Designing a minibinder against a DUF4286 domain-containing protein

We begin with a 67-residue minibinder that lays its opening loop and first helix against a DUF4286 domain-containing protein from Bacteroidota.

The target sequence is MIIYNVTIQVDWSIHEDWLQWMNSVHIPETLNTGMFTHHRLVRLLEVEETDGPTYAVQYFTPTVFNYHQFKDNFSGYIRQKEIENWGDKMISFATVMQVVDEV

The starting binder is QIEVYNSSKNPKARARMLRLLLALGVNPTQVELNMPESDFDPDSSEEDREEFRRAYAAFMAERRRQQ

Computed backbone of the complex, before any changes:
Amino acid sequence: MIIYNVTIQVDWSIHEDWLQWMNSVHIPETLNTGMFTHHRLVRLLEVEETDGPTYAVQYFTPTVFNYHQFKDNFSGYIRQKEIENWGDKMISFATVMQVVDEV
Amino acid sequence: QIEVYNSSKNPKARARMLRLLLALGVNPTQVELNMPESDFDPDSSEEDREEFRRAYAAFMAERRRQQ
């Protein structure tokens, strides 16, 4: 199981609008690529929030092949839409992870 | 390697990225840095550029401690 994890900090001024857009637009669009089976959206607790709240969205897929297909064919235009909507008020970074154990 | 999605020419947004990475305990040696000040918007204020320089100095200090 592979996790494409995106950590996101948003300006306080866009927080509620961004969260609604994430749930109603961005996450459905990412899942509709067919590359991921499901997602999890979490807010990070116990972190400095002066610049804004921090979230992580995790997209799950059974194969690294699907992740590479997403990166090669879809991620560019999806990120471009983020930039067009939110500009400098949203920053993010990604880590790709393999599940090695779970309870 | 950690993939940073910030392509902004805004020094304040880049400073926020560096502070976020440190706040989350990201090892700075795992981040590919390419943040030349020459890429910043020419209209960026000196105050915002100084904010970036402070964040960059803190990030690079932690990077040296991790090496």

Every structure here is a computer model, and every effect on binding is predicted from those models rather than measured.

The binder's loop runs along a target strand, with Glu3 and Tyr5 making backbone hydrogen bonds to target Ala94 and Ser92. Glu3 also forms a salt bridge with target Lys71, while Ser8 and Asn10 hydrogen-bond to target Asp88. From the binder's helix, Met17, Leu20, Leu21 and Leu24 cover the area around target Ile91 and Phe93, and Arg16 and Arg19 reach target Asp51. Mutations are always in the binder, and each variant is built on and compared with the current lead, initially this design.

After Ser7 to Arg, binding is predicted to be about the same. The serine only grazes target Ile83, and the arginine finds no lasting partner, so we leave the lead alone.

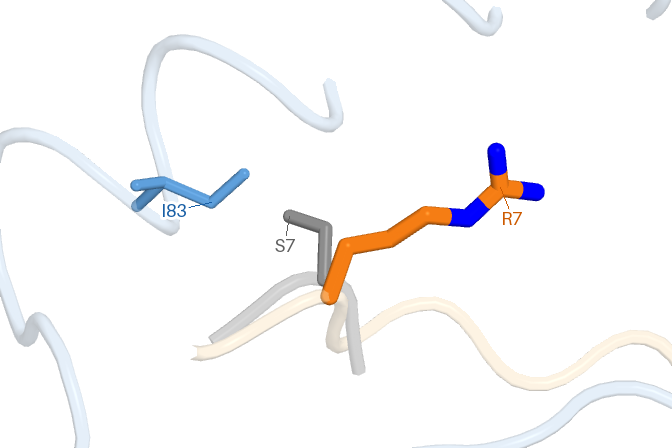
Ser7 to Arg near target Ile83, with the old side chain gray, the new one orange and target residues blue. These views use one predicted model apiece and draw its polar contacts as dashes; the text counts only contacts that most of the models share.

The Asn34 to Glu variant is also essentially unchanged in predicted binding. Neither side chain at this loop position engages the target. Binder Asn6 picks up a contact with target Ile91, but the lead stays.

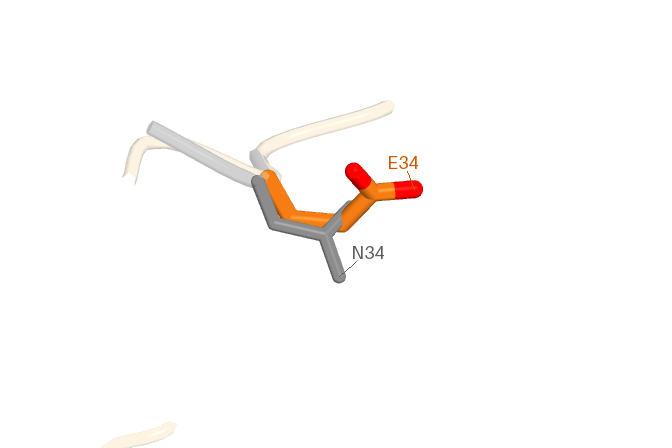
Asn34 to Glu, with no target residue close enough to draw.

With Tyr5 to Leu and Asn27 to Asp, modelled binding is better, and this becomes the current lead. Leucine gives up the tyrosine's contacts with target Tyr4, keeps the backbone bond to Ser92, and adds packing against Phe93. Binder Asn6 also gains contacts with target Met90 and Ile91. Position 27 stays clear of the target, so a better fit at position 5 is the likelier explanation, though the two mutations are not separated.

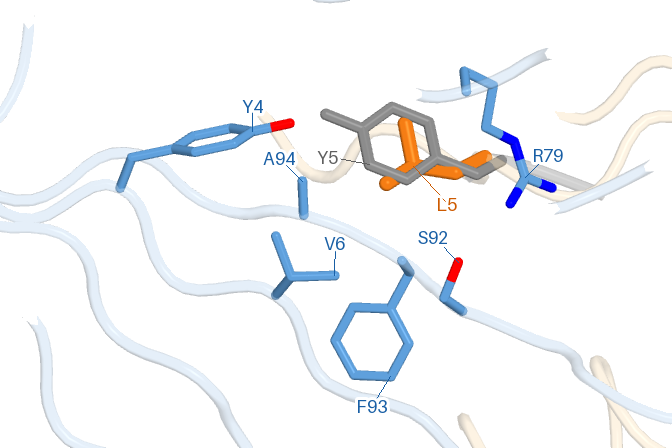
Tyr5 to Leu among target Tyr4, Val6, Arg79, Ser92, Phe93 and Ala94.

The variant with Glu3 to Gly and Leu5 to Glu is one to drop, with far weaker predicted binding. Glycine loses the salt bridge to target Lys71. The new glutamate takes that bridge over, but gives up packing on target Val6 and Phe93. A charge may be a poor substitute for that nonpolar contact, and glycine may also loosen the loop.

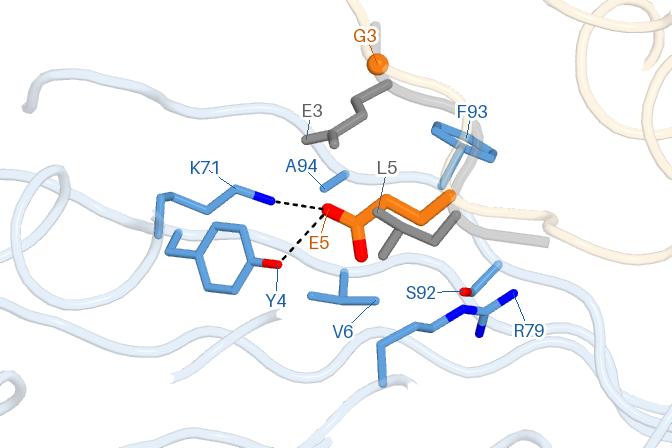
Leu5 to Glu and Glu3 to Gly near target Lys71, Arg79, Phe93 and Ala94.

Asn6 to Leu is predicted to strengthen binding, and we carry it forward. The asparagine hydrogen-bonds to the backbone of target Met90 and rests on Ile91, whereas the leucine only brushes Arg79, Ile91 and Ser92. Binder Leu5 loses some packing too, so the contacts do not explain the gain.

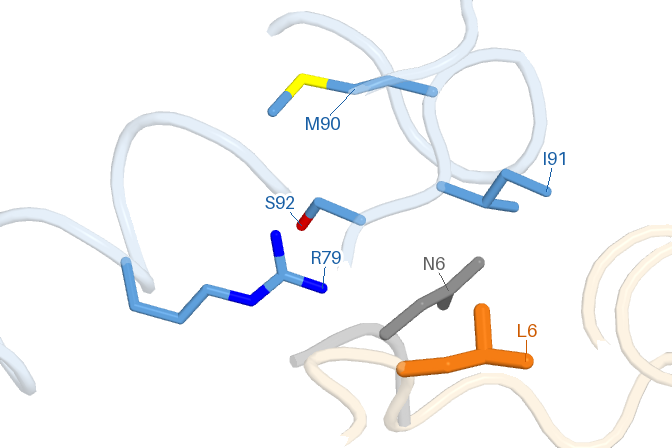
Asn6 to Leu beside target Arg79, Met90, Ile91 and Ser92.

For Gln1 to Pro, Met17 to Ile and Leu21 to Met, the model expects binding to fall, so the lead holds. Position 1 hardly meets the target either way. Ile17 adds a contact with target Phe93, and Met21 still lies against that ring, but binder Arg16 and Arg19 lose contacts with target Asp51. We cannot yet single out a cause.

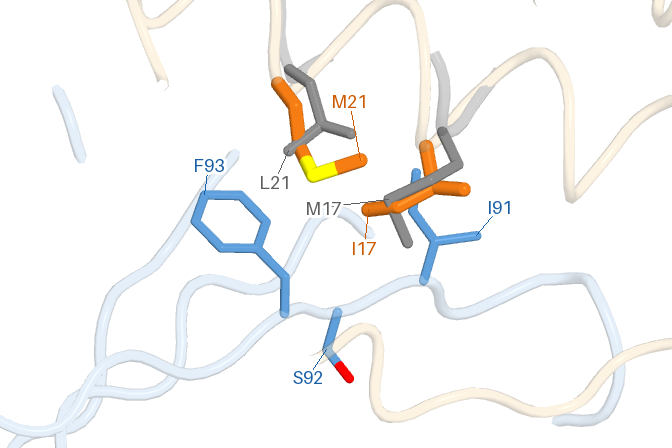
Met17 to Ile and Leu21 to Met against target Ile91, Ser92 and Phe93.

After Leu21 to Met alone, predicted binding is reduced, and we keep leucine. Both side chains touch target Phe93, so the difference may lie in shape: branched leucine could fit the ring more snugly than flexible methionine. This mutation may account for the previous loss as well.

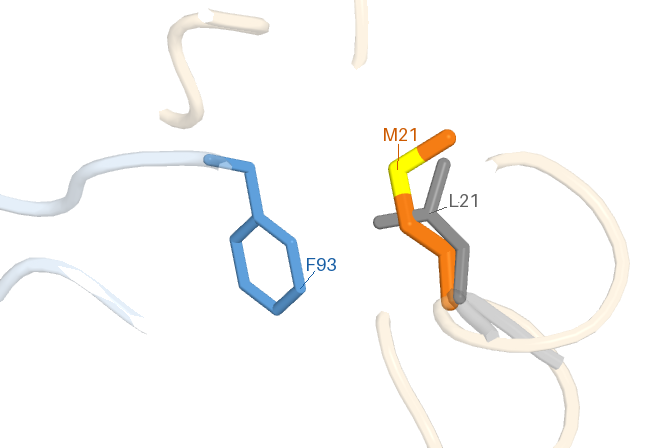
Leu21 to Met against target Phe93.

The Leu18 to Phe variant is severely impaired in predicted binding and is set aside. Neither residue has a steady contact with the target. Perhaps the larger ring disturbs how the first helix packs within the binder, but the interface itself offers no explanation.

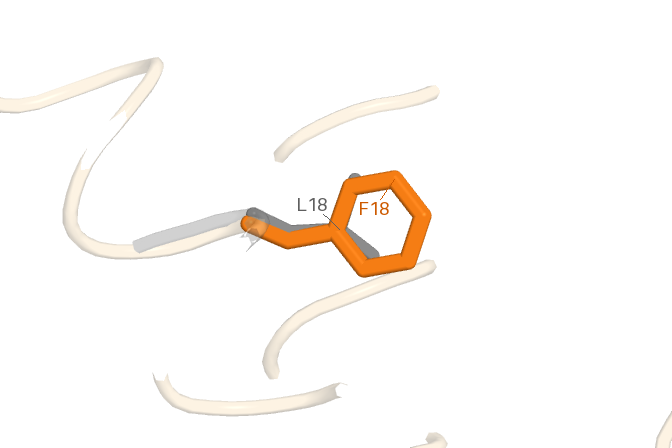
Leu18 to Phe, with no target residue within drawing distance.

Under Arg19 to Lys and Glu50 to Ala, computed binding is largely unaffected, and the lead remains. Lysine fails to keep the arginine's salt bridge with target Asp51, while position 50, in the second helix, has no target partner before or after. The bridge looks dispensable, unless the alanine is compensating.

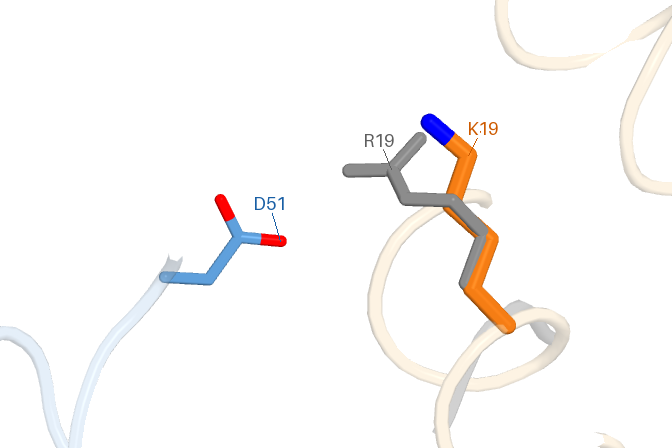
Arg19 to Lys near target Asp51.

The variant with Ser7 to Arg, Met17 to Ile and Met35 to Val is predicted to bind far worse, and we discard it. Arg7 now leans on target Ile83 but comes close to Arg79, a like charge. Ile17 adds contact with target Phe93, and loop position 35 stays off the interface. Repulsion or a change within the binder could each contribute.

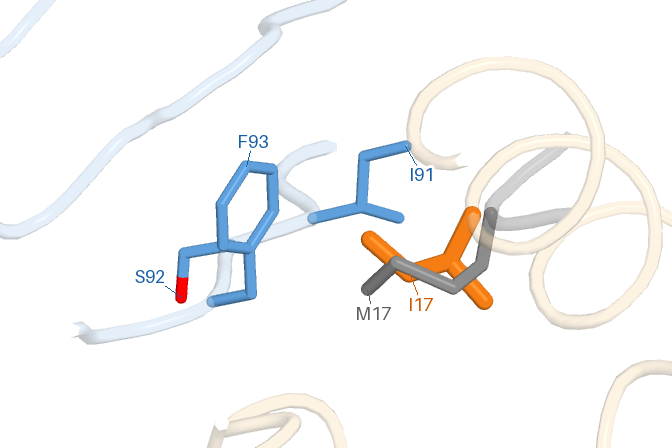
Met17 to Ile beside target Ile91, Ser92 and Phe93.

Arg16 to Asn with Leu21 to Trp is predicted to weaken binding sharply, so neither is kept. Asn16 gains hydrogen bonds to target Gln9 and Asp51, and Trp21 still meets Phe93. However, binder Asn10 and Ala13 lose contacts with target Asp88. The bulky tryptophan may displace the helix, and losing a positive charge beside acidic residues may add to the cost.

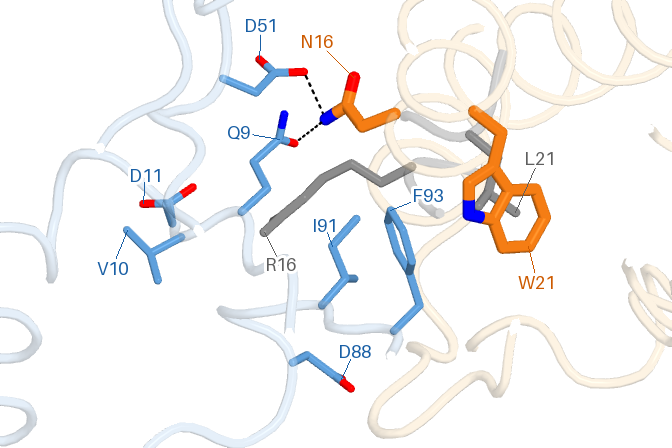
Arg16 to Asn and Leu21 to Trp near target Gln9, Asp11, Asp51, Asp88 and Phe93.

For Glu50 to Ala alone, the model expects binding to hold, and the lead is unchanged. Neither residue engages the target. This makes it less likely that the alanine was hiding a cost of losing the Arg19 salt bridge.

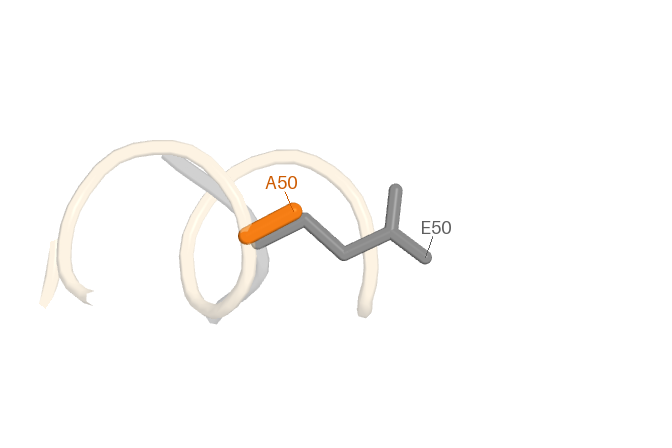
Glu50 to Ala, with no target residue near enough to show.

After Ser7 to Arg, Arg14 to Trp and Met17 to Ile, predicted binding is improved, and all three enter the current lead. Arg7 only grazes target Arg79, position 14 has no steady target contact, and Ile17 rests on Ile91 and Ser92 as methionine did. The contacts do not account for the gain. The same Arg7 and Ile17 fared badly alongside Val35, which suggests that positions 14 or 35 matter indirectly, perhaps through the binder's fold.

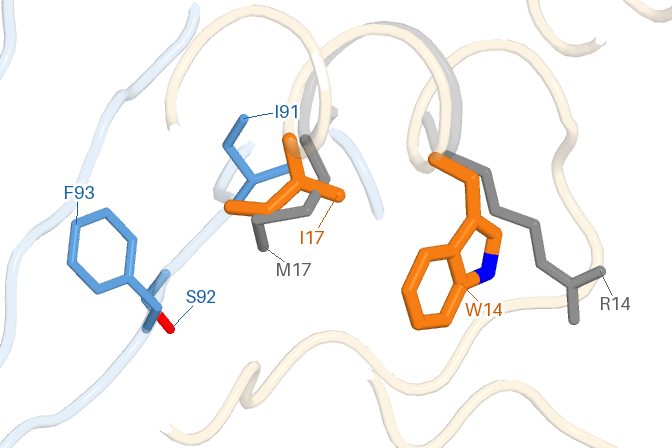
Met17 to Ile and Arg14 to Trp, with target Ile91, Ser92 and Phe93.

The variant with Leu5 to Tyr and Leu6 to Gln is badly impaired in modelled binding, and both leucines stay. Tyrosine recovers its hydrogen bond to target Tyr4 but loses Phe93, and glutamine makes only glancing contacts where Leu6 now rests on Ile91. This fits a preference for leucine at both sites, without telling us which matters more.

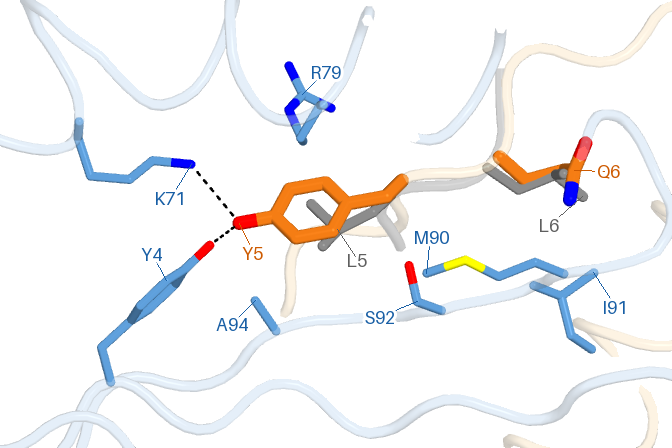
Leu5 to Tyr and Leu6 to Gln near target Tyr4, Arg79, Met90, Ile91, Ser92 and Ala94.

Under Ile2 to Lys, Leu5 to Gln and Asn10 to Ile, predicted binding is far worse, and we keep the lead. The model cannot place this binder reliably, so we have no new contacts to read. The mutations remove two nonpolar side chains from around target Phe93 and a hydrogen-bond partner of Asp88, and any of these losses could matter.

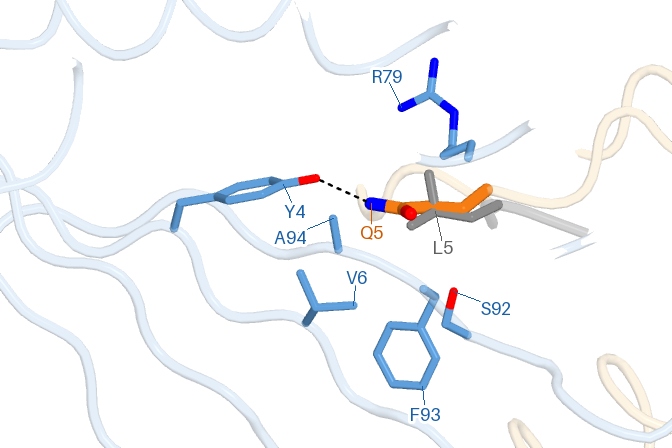
Leu5 to Gln with target Tyr4, Val6, Arg79, Ser92, Phe93 and Ala94.

The variant with Glu3 to Met and Leu5 to Phe is predicted to bind much more weakly and goes no further. Both backbone bonds to the strand survive, but methionine cannot form the salt bridge with target Lys71, and phenylalanine, like tyrosine, misses Phe93. Backbone pairing alone appears insufficient.

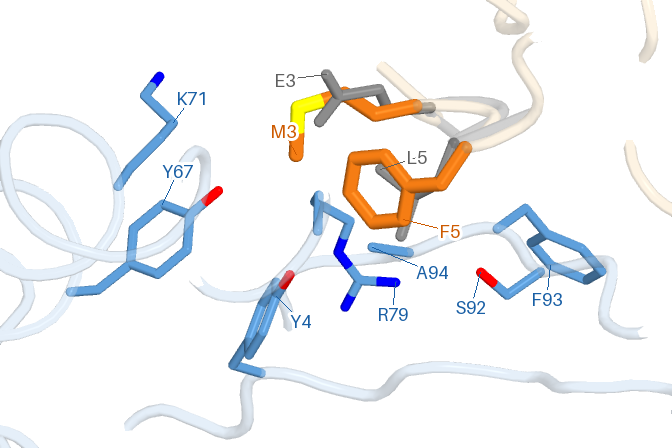
Leu5 to Phe and Glu3 to Met near target Lys71, Arg79, Ser92, Phe93 and Ala94.

Together, Leu6 to Tyr, Asn10 to Glu and Ile17 to Glu are predicted to weaken binding greatly, and the lead stands. Tyr6 leaves target Ile91 for Ile83, Gly87 and Asp88. Glu10 loses the hydrogen bond to Asp88, whose charge it shares. Glu17 bonds to the backbone of target Ser92, but puts a charge against nonpolar Ile91, which is probably costly.

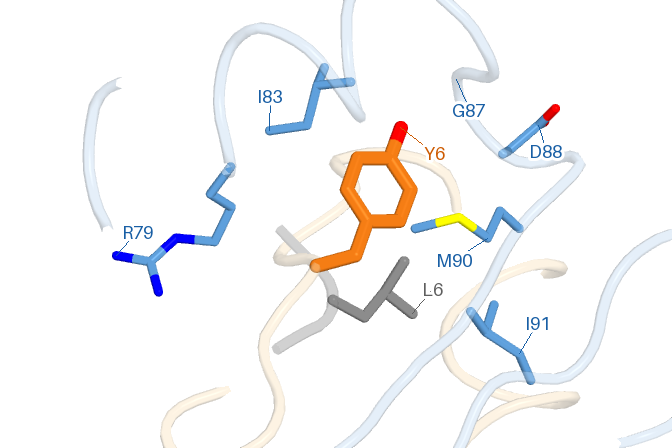
Leu6 to Tyr near target Ile83, Gly87, Asp88 and Ile91.

For Glu3 to Ser, Arg7 to Lys and Leu24 to Ser, the model expects binding to fall, so we pass over them. Ser3 loses the salt bridge with target Lys71, and little Ser24 still touches Phe93 but no longer reaches Leu44. Binder Asn10 also lets go of target Asp88. Lys7 gains contact with target Ile83, apparently too little to compensate.

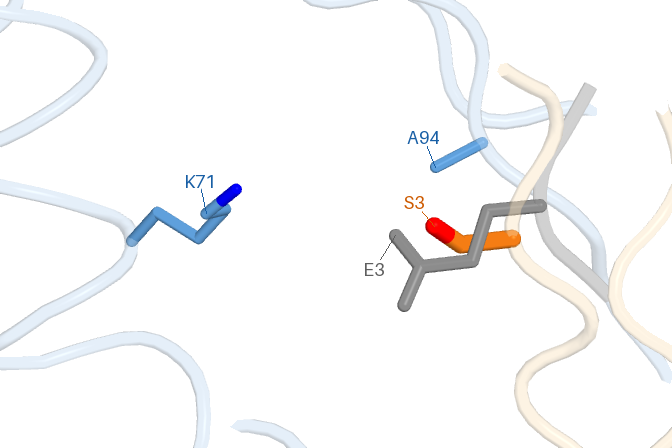
Glu3 to Ser near target Lys71 and Ala94.

After Ile17 to Tyr, predicted binding is greatly reduced, and isoleucine stays. The tyrosine keeps target Ile91 and trades Ser92 for Phe93, while binder Ile2 loses target Thr95. Since methionine and isoleucine are both accommodated here, the rigid ring may simply be too bulky.

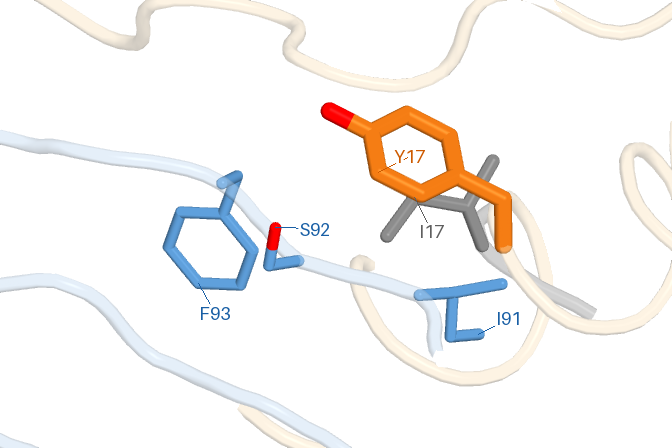
Ile17 to Tyr against target Ile91, Ser92 and Phe93.

The best design overall carries Tyr5 to Leu, Asn6 to Leu, Ser7 to Arg, Arg14 to Trp, Met17 to Ile and Asn27 to Asp. It is predicted to bind far better than the start, with a confidently modelled interface.

Its sequence is QIEVLLRSKNPKAWARILRLLLALGVDPTQVELNMPESDFDPDSSEEDREEFRRAYAAFMAERRRQQ

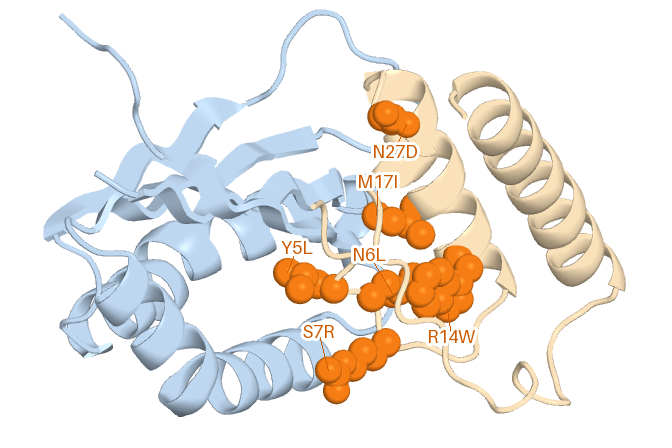
The final complex, with the target pale blue, the binder pale orange and side chains that differ from the start as orange spheres.

So what does this target want? The predictions favor a loop that pairs with target Ser92 and Ala94 through binder positions 5 and 3, and branched, nonpolar side chains around target Ile91 and Phe93. In the binder, these are Ile2, Leu5, Leu6, Ile17, Leu20, Leu21 and Leu24, with single mutations supporting leucine at 6 and 21 most directly.

Around that core, the predictions favor keeping binder Glu3 opposite target Lys71, Asn10 opposite Asp88, and Arg16 near Asp11 and Asp51, though these are only changed in combinations. Binder positions 19, 34 and 50 appear more forgiving. The things to avoid are aromatic rings at binder positions 17 and 18, methionine at 21 and, less certainly, rings at 5 and 21 or charged and polar side chains in the nonpolar core.